Minibinder mutations against NADPH-dependent FMN reductase

Target, NADPH-dependent FMN reductase: MSNVVFIIATPNQSSRLIGVTQYIEKQLQAQGITLTTINVASLPADDLIGTRFDSPAIVAANALVEAADAVVIASPVYKASFSGILKTYLDLLPQKGLVNKIVAPVFIGGTIAHLLSIDYSLKPVLSSLGARLFVSAIYATDSQVTRSGQGDELSFSLNDELAERLDNAIQELFTELKLRAAAPAQAATNL

Starting binder: SIEVFLVHHFTPEQIREILRRHVNKYGFSEADFKQLVSIFSRGKEIYAAGSPDADEELDEFFDGA

Co-folded model of the target and the binder:
């Protein structure tokens, strides 16, 4: 029974980033995968800014990451990089908090020009937390996500090119989750 | 940004190779690759002009490209 945690690092819940993460969520739910969500903007701001490692909210969020088989990490592009609020949360993960996790990075930006920031800004931080197994990252542009409606009627649609790249990354994620679920028990120790 | 750093320190040929690898890695199209090459070529022109505000102009260019 696979468990995927989403770390969503937009301060704006009507961000087009949500259209991308909702697409992934729907595909994973259709396959019976258990989903949990860490909305970084909903964590106590004083705990994030004050680096409160012992905050009950932070401890609870970190427990979701520890229990997960895979982590979807989603951020807008701000200042040619990932969002500052994402970094405030990542600073509070345990030193090896992403060891043995399947990691799926997701960016949305105004322009394709910042594509390289996935590999040169986000992945180095994730690697320092122990991440080694990345599925294909998604870089979406705002123009690929159509936002319609407001409030309870807010909806998103994705263009075909983005949806195809997402479907490929989601298939990679399924393959890795299946391999993980089939892994044999750790070999007996010599003691 | 990584874009401005590349424009300052790498040749057009080195940038093209980096862009090719990342486009292939993430499944972008040949059209996306050509668009990225065009964007960085324009960034190189801005840098080569050598104006006192070239770095500010580069930042604005990449954010709007």
């Amino acid at each position: 029974m696979s468990n995927v945690v989403f770390i969503i690092a937009t301060p704006n819940q009507s961000s087009r980033l949500i259209g991308v993460t909702q697409y992934i969520e729907k595909q994973l739910q259709a396959q019976g995968i258990t989903l949990t969500t860490i909305n970084v903007a909903s964590l106590p701001a004083d705990d994030l800014i004050g680096t409160r490692f012992d905050s009950p909210a932070i401890v609870a969020a970190n427990a979701l990451v520890e229990a997960a088989d895979a982590v979807v990490i989603a951020s807008p592009v701000y200042k040619a990089s990932f969002s500052g609020i994402l970094k405030t949360y990542l600073d509070l993960l345990p030193q090896k908090g992403l060891v043995n996790k399947i990691v799926a990075p997701v960016f949305i930006g105004g322009t394709i020009a910042h594509l390289l920031s996935i590999d040169y800004s986000l992945k180095p931080v994730l690697s320092s937390l122990g991440a080694r197994l990345f599925v294909s990252a998604i870089y979406a542009t705002d123009s690929q996500v159509t936002r319609s409606g407001q409030g309870d009627e807010l909806s998103f649609s994705l263009n075909d090119e983005l949806a195809e790249r997402l479907d490929n990354a989601i298939q990679e994620l399924f393959t890795e989750l299946k391999l993980r679920a089939a892994a044999p028990a750790q070999a007996a120790t010599n003691l | 940004s990584i874009e401005v750093f590349l424009v300052h320190h790498f040749t057009p040929e080195q940038i093209r190779e980096i862009l090719r690898r990342h486009v292939n890695k993430y499944g972008f199209s040949e059209a996306d690759f050509k668009q990225l090459v065009s964007i960085f070529s324009r960034g190189k022109e801005i840098y080569a002009a050598g104006s006192p505000d070239a770095d500010e102009e580069l930042d604005e260019f990449f954010d709007g490209a």

All structures and binding changes here are computed predictions, not laboratory measurements.

1. The starting binder is the first template, the best design so far, on which each trial builds. Its Phe40, in helix 3, only grazes target Ala113 and Leu116. Would F40E count as an affinity-maturing mutation? Result: No, it erodes predicted affinity. The variant cannot be placed reliably on the target, but a charge is plausibly unwelcome beside these nonpolar residues.

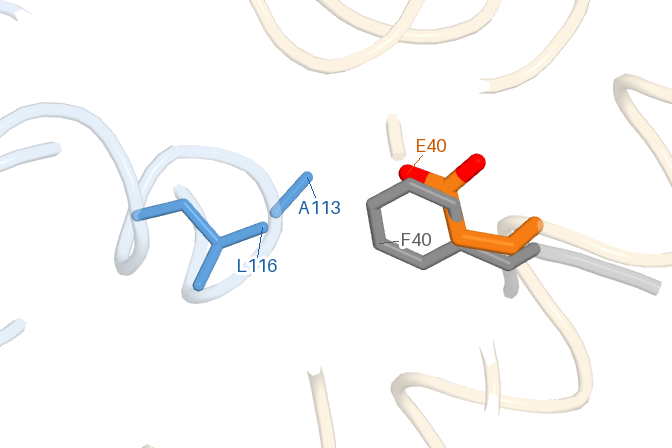
F40E beside target Ala113 and Leu116, with the old side chain gray, the new one orange and target residues blue. These views use one predicted model apiece and draw its polar contacts as dashes; the discussion ignores those that don't recur across predictions.

2. Binder Phe28, in a loop, rests against target Ile112, Leu115, Tyr139 and Arg165. Would F28H leave binding unaffected? Result: No, predicted binding rises sharply, and F28H enters the template. His28 keeps Leu115 and Arg165 as packing partners and adds a hydrogen bond to Arg165, which phenylalanine's ring cannot make and which may explain the gain. Elsewhere, binder Leu36 gains target Ala113, and binder Asp32 loses target Ile112.

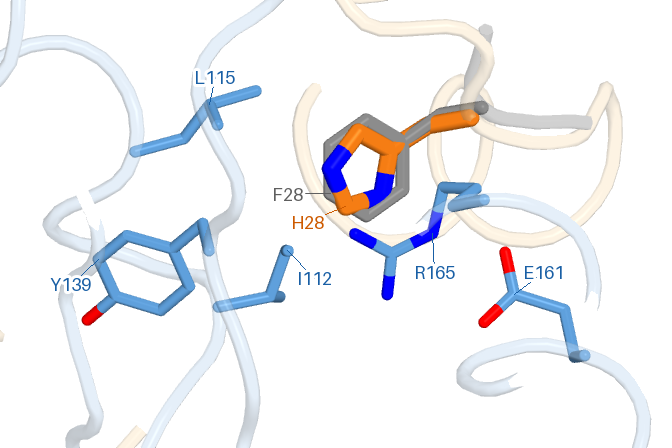
F28H with target Ile112, Leu115, Tyr139, Glu161 and Arg165.

3. Binder His22, in helix 2, contacts target Leu116, Asp119 and Tyr120, with a hydrogen bond to Asp119. Is H22T a gain-of-affinity mutation? Result: Yes, modelled affinity improves, and H22T joins the template. Thr22 gives up that bond and nestles against target Leu115 and Leu116, while binder Ala65 gains a backbone hydrogen bond to target Thr111. A compact side chain with a methyl group may suit the leucines better.

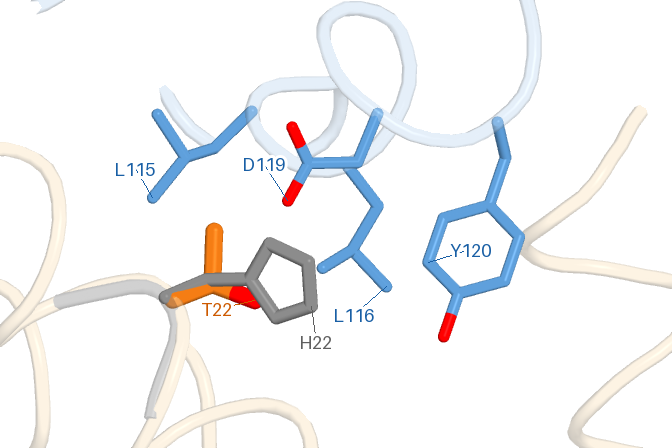
H22T with target Leu115, Leu116, Asp119 and Tyr120.

4. Binder Phe5, in helix 1, has no lasting contact with the target. Does F5E improve complementarity at the interface? Result: No, predicted binding is essentially unchanged, so the template stays. Glu5 also finds no partner, probably explaining why so different a side chain is tolerated.

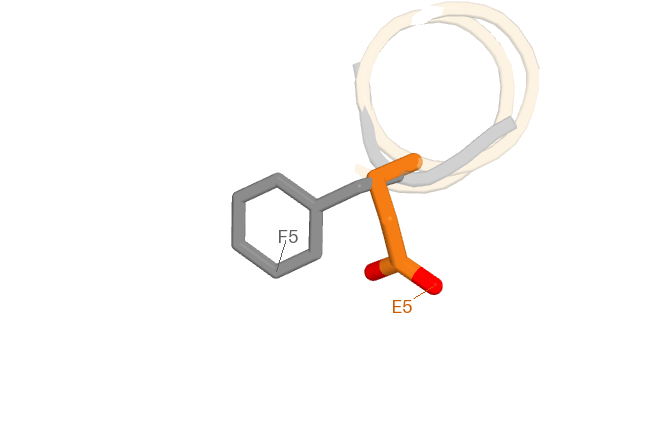
F5E, with no target residue near enough to draw.

5. Binder Tyr26, in helix 2, lies against target Ile118, Asp119, Ser136 and Ala137 and hydrogen-bonds to Asp119 and Lys123. What binding outcome is expected of Y26F? Result: Likely comparable to the template, which keeps Tyr26. Phe26 loses the hydrogen bonds but touches target Leu115, Ile118, Asp119 and Ala137. Binder Leu36 shifts from target Ala113 to Leu115, and binder Asp32 regains target Ile112. The new packing may offset the missing hydroxyl.

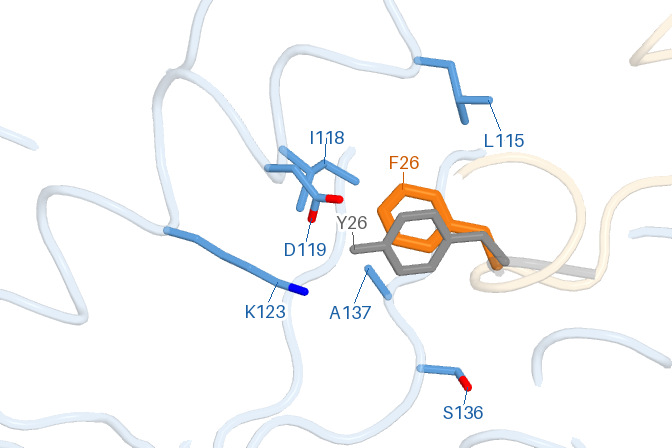
Y26F with target Leu115, Ile118, Asp119, Lys123, Ser136 and Ala137.

6. Binder Phe40 sits at the fringe of target Ala113 and Leu116. Would F40V mature affinity? Result: No, computed affinity erodes severely. Val40 holds no stable target contact, though binder Leu36 picks up target Leu115. Such faint contacts hardly explain the loss; the large ring may instead support the binder's own fold.

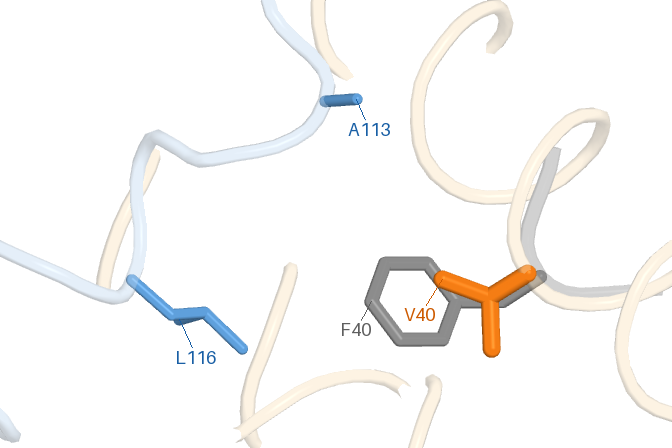
F40V beside target Ala113 and Leu116.

7. Binder Asp53, in a loop, does not steadily engage the target. Is it true that D53N would leave binding unaffected? Result: Yes, predicted binding is essentially unaffected, and the template keeps Asp53. Asn53 is equally uninvolved, suggesting that this charge matters little to the interface.

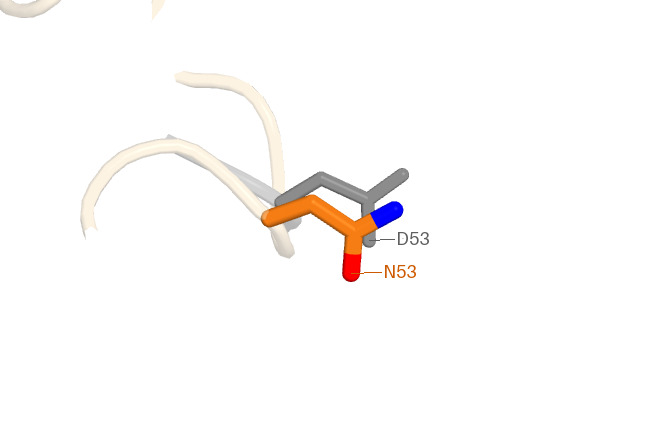
D53N, with no target residue within drawing range.

8. Binder Ile18, in helix 2, leans on target Leu116 and Tyr120. Does I18F bring a gain in affinity? Result: No, it reduces modelled affinity. Although larger, Phe18 only brushes those residues. A flat, rigid ring probably fits here less well than a branched aliphatic side chain.

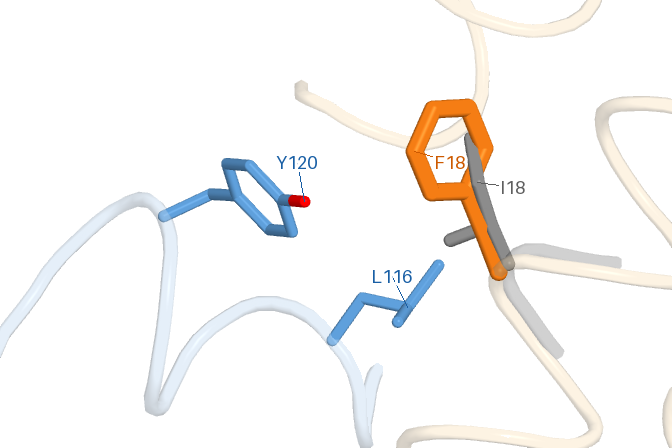
I18F beside target Leu116 and Tyr120.

9. Binder Tyr26 hydrogen-bonds to target Asp119 and Lys123, while binder Phe40 skims target Ala113 and Leu116. Do Y26R and F40L together improve complementarity? Result: No, predicted binding worsens greatly. Arg26 forms a salt bridge with target Asp119, hydrogen-bonds to the backbone of Leu115, and packs against Leu115, Ile118 and Ala137. Leu40 has no persistent target contact. Losing Phe40 could be responsible, as trials 1 and 6 suggest, but neither mutation is tested alone.

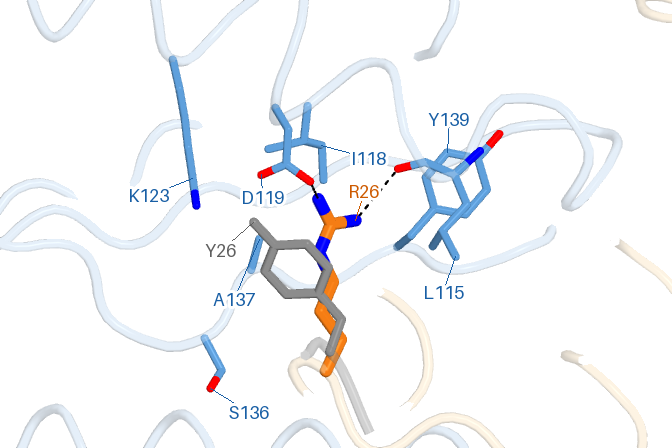
Y26R with target Leu115, Ile118, Asp119, Lys123, Ser136, Ala137 and Tyr139.

10. Binder Glu3, in helix 1, packs against target Ala113 and His114 and hydrogen-bonds to the latter; binder Leu19, in helix 2, meets target Leu116. How is E3D with L19Y expected to bind? Result: Likely much impaired relative to the template. Asp3 keeps the hydrogen bond but loses the packing, Tyr19 still meets Leu116, and binder Ile2 loses its contact with Leu116. Shorter reach at position 3 or extra bulk at 19 could be the cause; this trial cannot separate them.

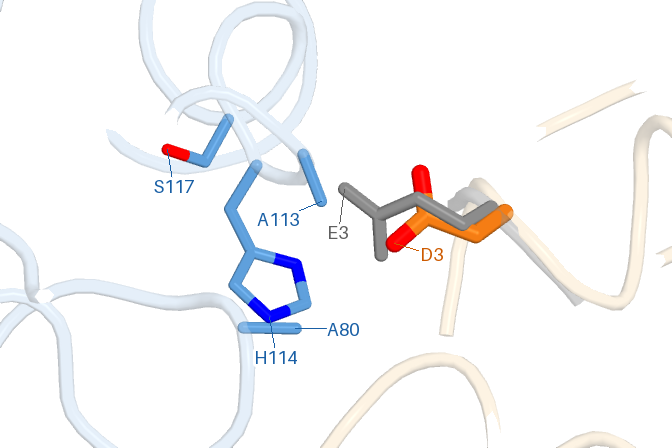
E3D with target Ala80, Ala113, His114 and Ser117.

11. Binder His9, in helix 1, has no regular partner on the target. Would H9N be considered affinity-maturing? Result: No, predicted affinity stays about flat, and the template is retained. Asn9 likewise has no partner, so the swap probably leaves the interface alone.

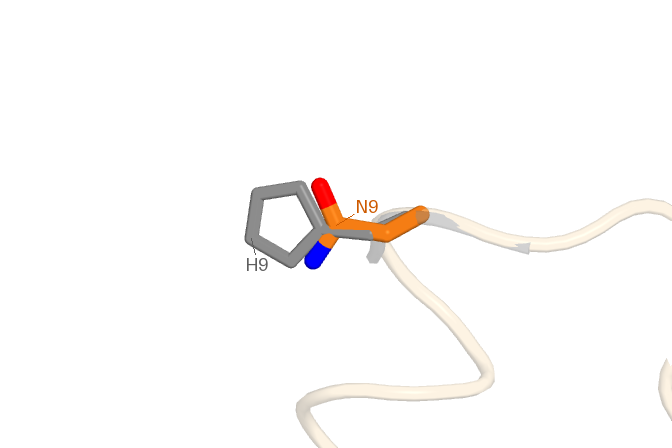
H9N, with no target residue close enough to show.

12. Binder Leu19 rests on target Leu116. Would L19M leave binding unaffected? Result: No, binding is predicted to drop. Met19 touches the same residue, so the contacts do not explain the decline. Leucine's branched shape may fit more snugly than flexible methionine.

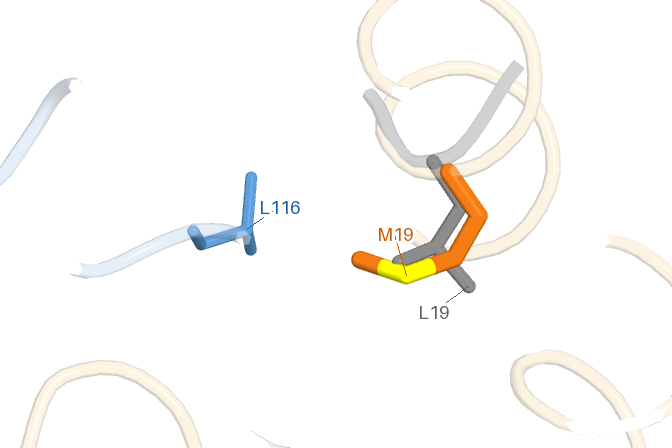
L19M beside target Leu116.

13. Binder Glu3 lies along target Ala113 and His114, hydrogen-bonded to the histidine. Is E3L a gain-of-affinity mutation? Result: No, it greatly reduces computed affinity. Leu3 contacts target Ala113, His114 and Leu116, but the hydrogen bond is gone, and binder Ile2 loses Leu116. Added packing by binder His28, Asp32 and Phe40 does not compensate, suggesting that the polar link to His114 is worth more than extra nonpolar contact.

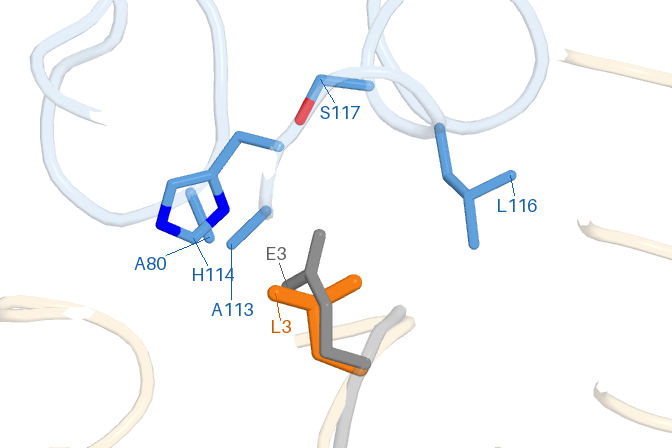
E3L with target Ala80, Ala113, His114, Leu116 and Ser117.

14. Binder Val23, in helix 2, scarcely reaches target Leu115, and binder Phe62, in helix 4, grazes target Thr111, Ala113 and His114. Do V23L and F62W improve complementarity? Result: No, modelled binding worsens. Leu23 now packs against Leu115 and Trp62 against Ala113, so the contacts offer no clear explanation. Either larger side chain might strain the fit, but their effects are not separated.

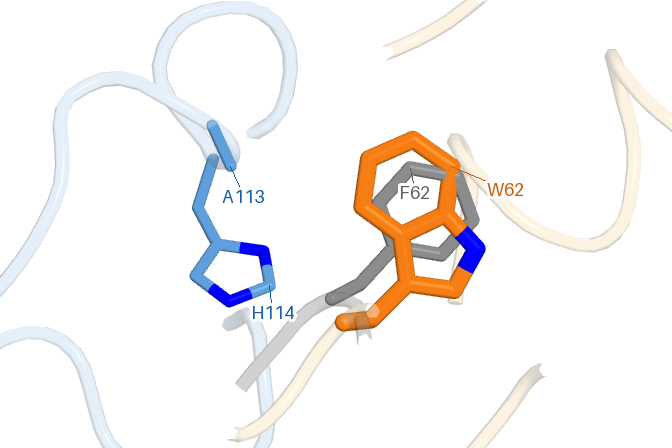
F62W beside target Ala113 and His114.

15. Binder Ser1, at the chain's tip, lightly touches target Ala80, and binder Leu19 sits against target Leu116. What is expected of S1H with L19K? Result: Binding is likely to be severely impaired relative to the template. No dependable bound arrangement emerges. Placing lysine's charge against nonpolar Leu116 is a plausible cause, although S1H may contribute.

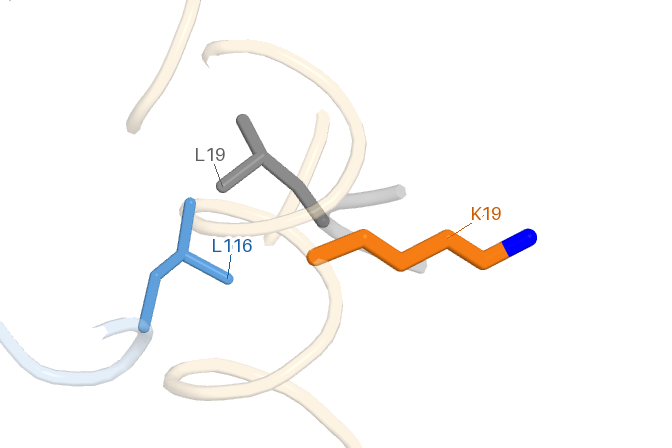
L19K beside target Leu116, with the variant laid onto the template's pose.

16. Binder Ile18 contacts target Leu116 and Tyr120. Would I18V mature affinity? Result: No, predicted affinity stays roughly level, and Ile18 remains in the template. Val18 keeps Leu116 but loses Tyr120. Together with trial 8, this suggests that close packing against Leu116 is this position's main job.

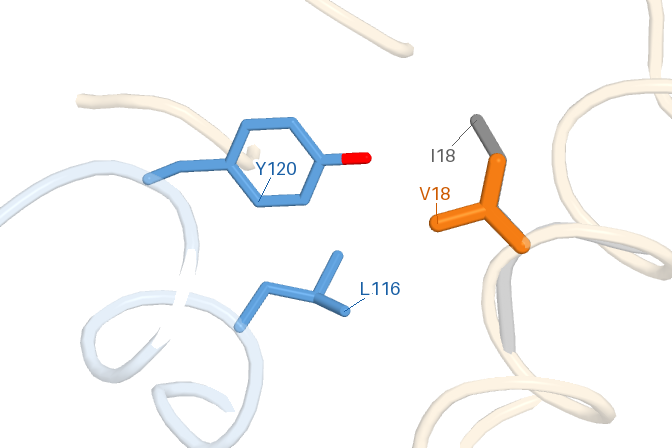
I18V beside target Leu116 and Tyr120.

17. Binder Asp59 and Gly64, in helix 4, make no sustained target contact. Would D59N with G64N leave binding unaffected? Result: No, predicted binding rises, and both enter the template. Neither asparagine steadily engages the target, and binder Ala65 loses its backbone hydrogen bond to target Thr111. The contacts do not account for the gain, and neither mutation can be credited alone.

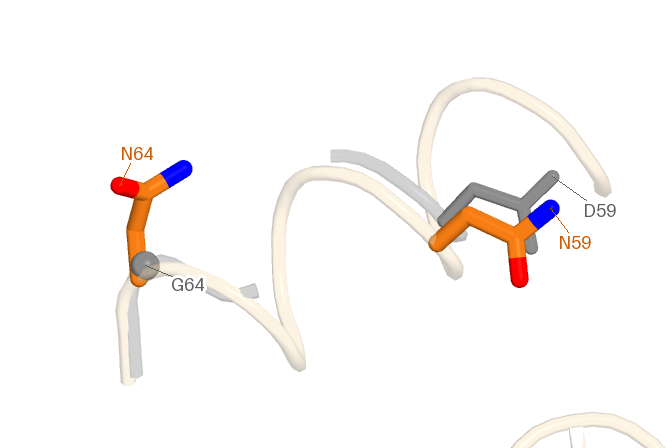
D59N and G64N, with no target residue near enough to draw.

The best design overall carries F28H, H22T, D59N and G64N. It is predicted to bind far better than the start, with a confidently modelled interface.

Final binder: SIEVFLVHHFTPEQIREILRRTVNKYGHSEADFKQLVSIFSRGKEIYAAGSPDADEELNEFFDNA

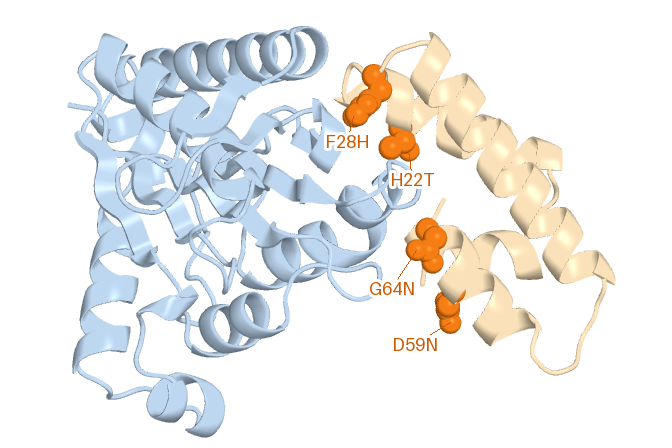
The whole final complex, with the target pale blue, the binder pale orange and side chains that differ from the start as orange spheres.

The predictions favor a binder that covers the target's nonpolar Ile112, Ala113, Leu115 and Leu116 with closely fitting side chains. Binder Ile2, Ile18, Leu19, Thr22, Gln35, Leu36 and Ile39 supply this packing. Position 18 accepts isoleucine or valine, position 19 does best with leucine among the variants tried, and position 22 prefers threonine to histidine.

Around that patch, the predictions favor polar partners: binder Glu3 for target His114, and binder His28 for target Arg165. Position 26 accepts tyrosine or phenylalanine near target Asp119, so its hydrogen bonds appear dispensable. Binder Lys25 forms a salt bridge with target Asp119 and binder Asp63 hydrogen-bonds to target His114, though neither is tested by mutation.

The predictions disfavor replacing binder Phe40, despite its slight target contact, as well as leucine at position 3, phenylalanine at 18, methionine at 19, and enlarging 23 and 62 together. Aspartate at 3, tyrosine or lysine at 19 and arginine at 26 are suspect, but appear only in paired mutations. Away from the interface, the mutations at 5, 9 and 53 make little difference, while asparagines at 59 and 64 are favored as a pair.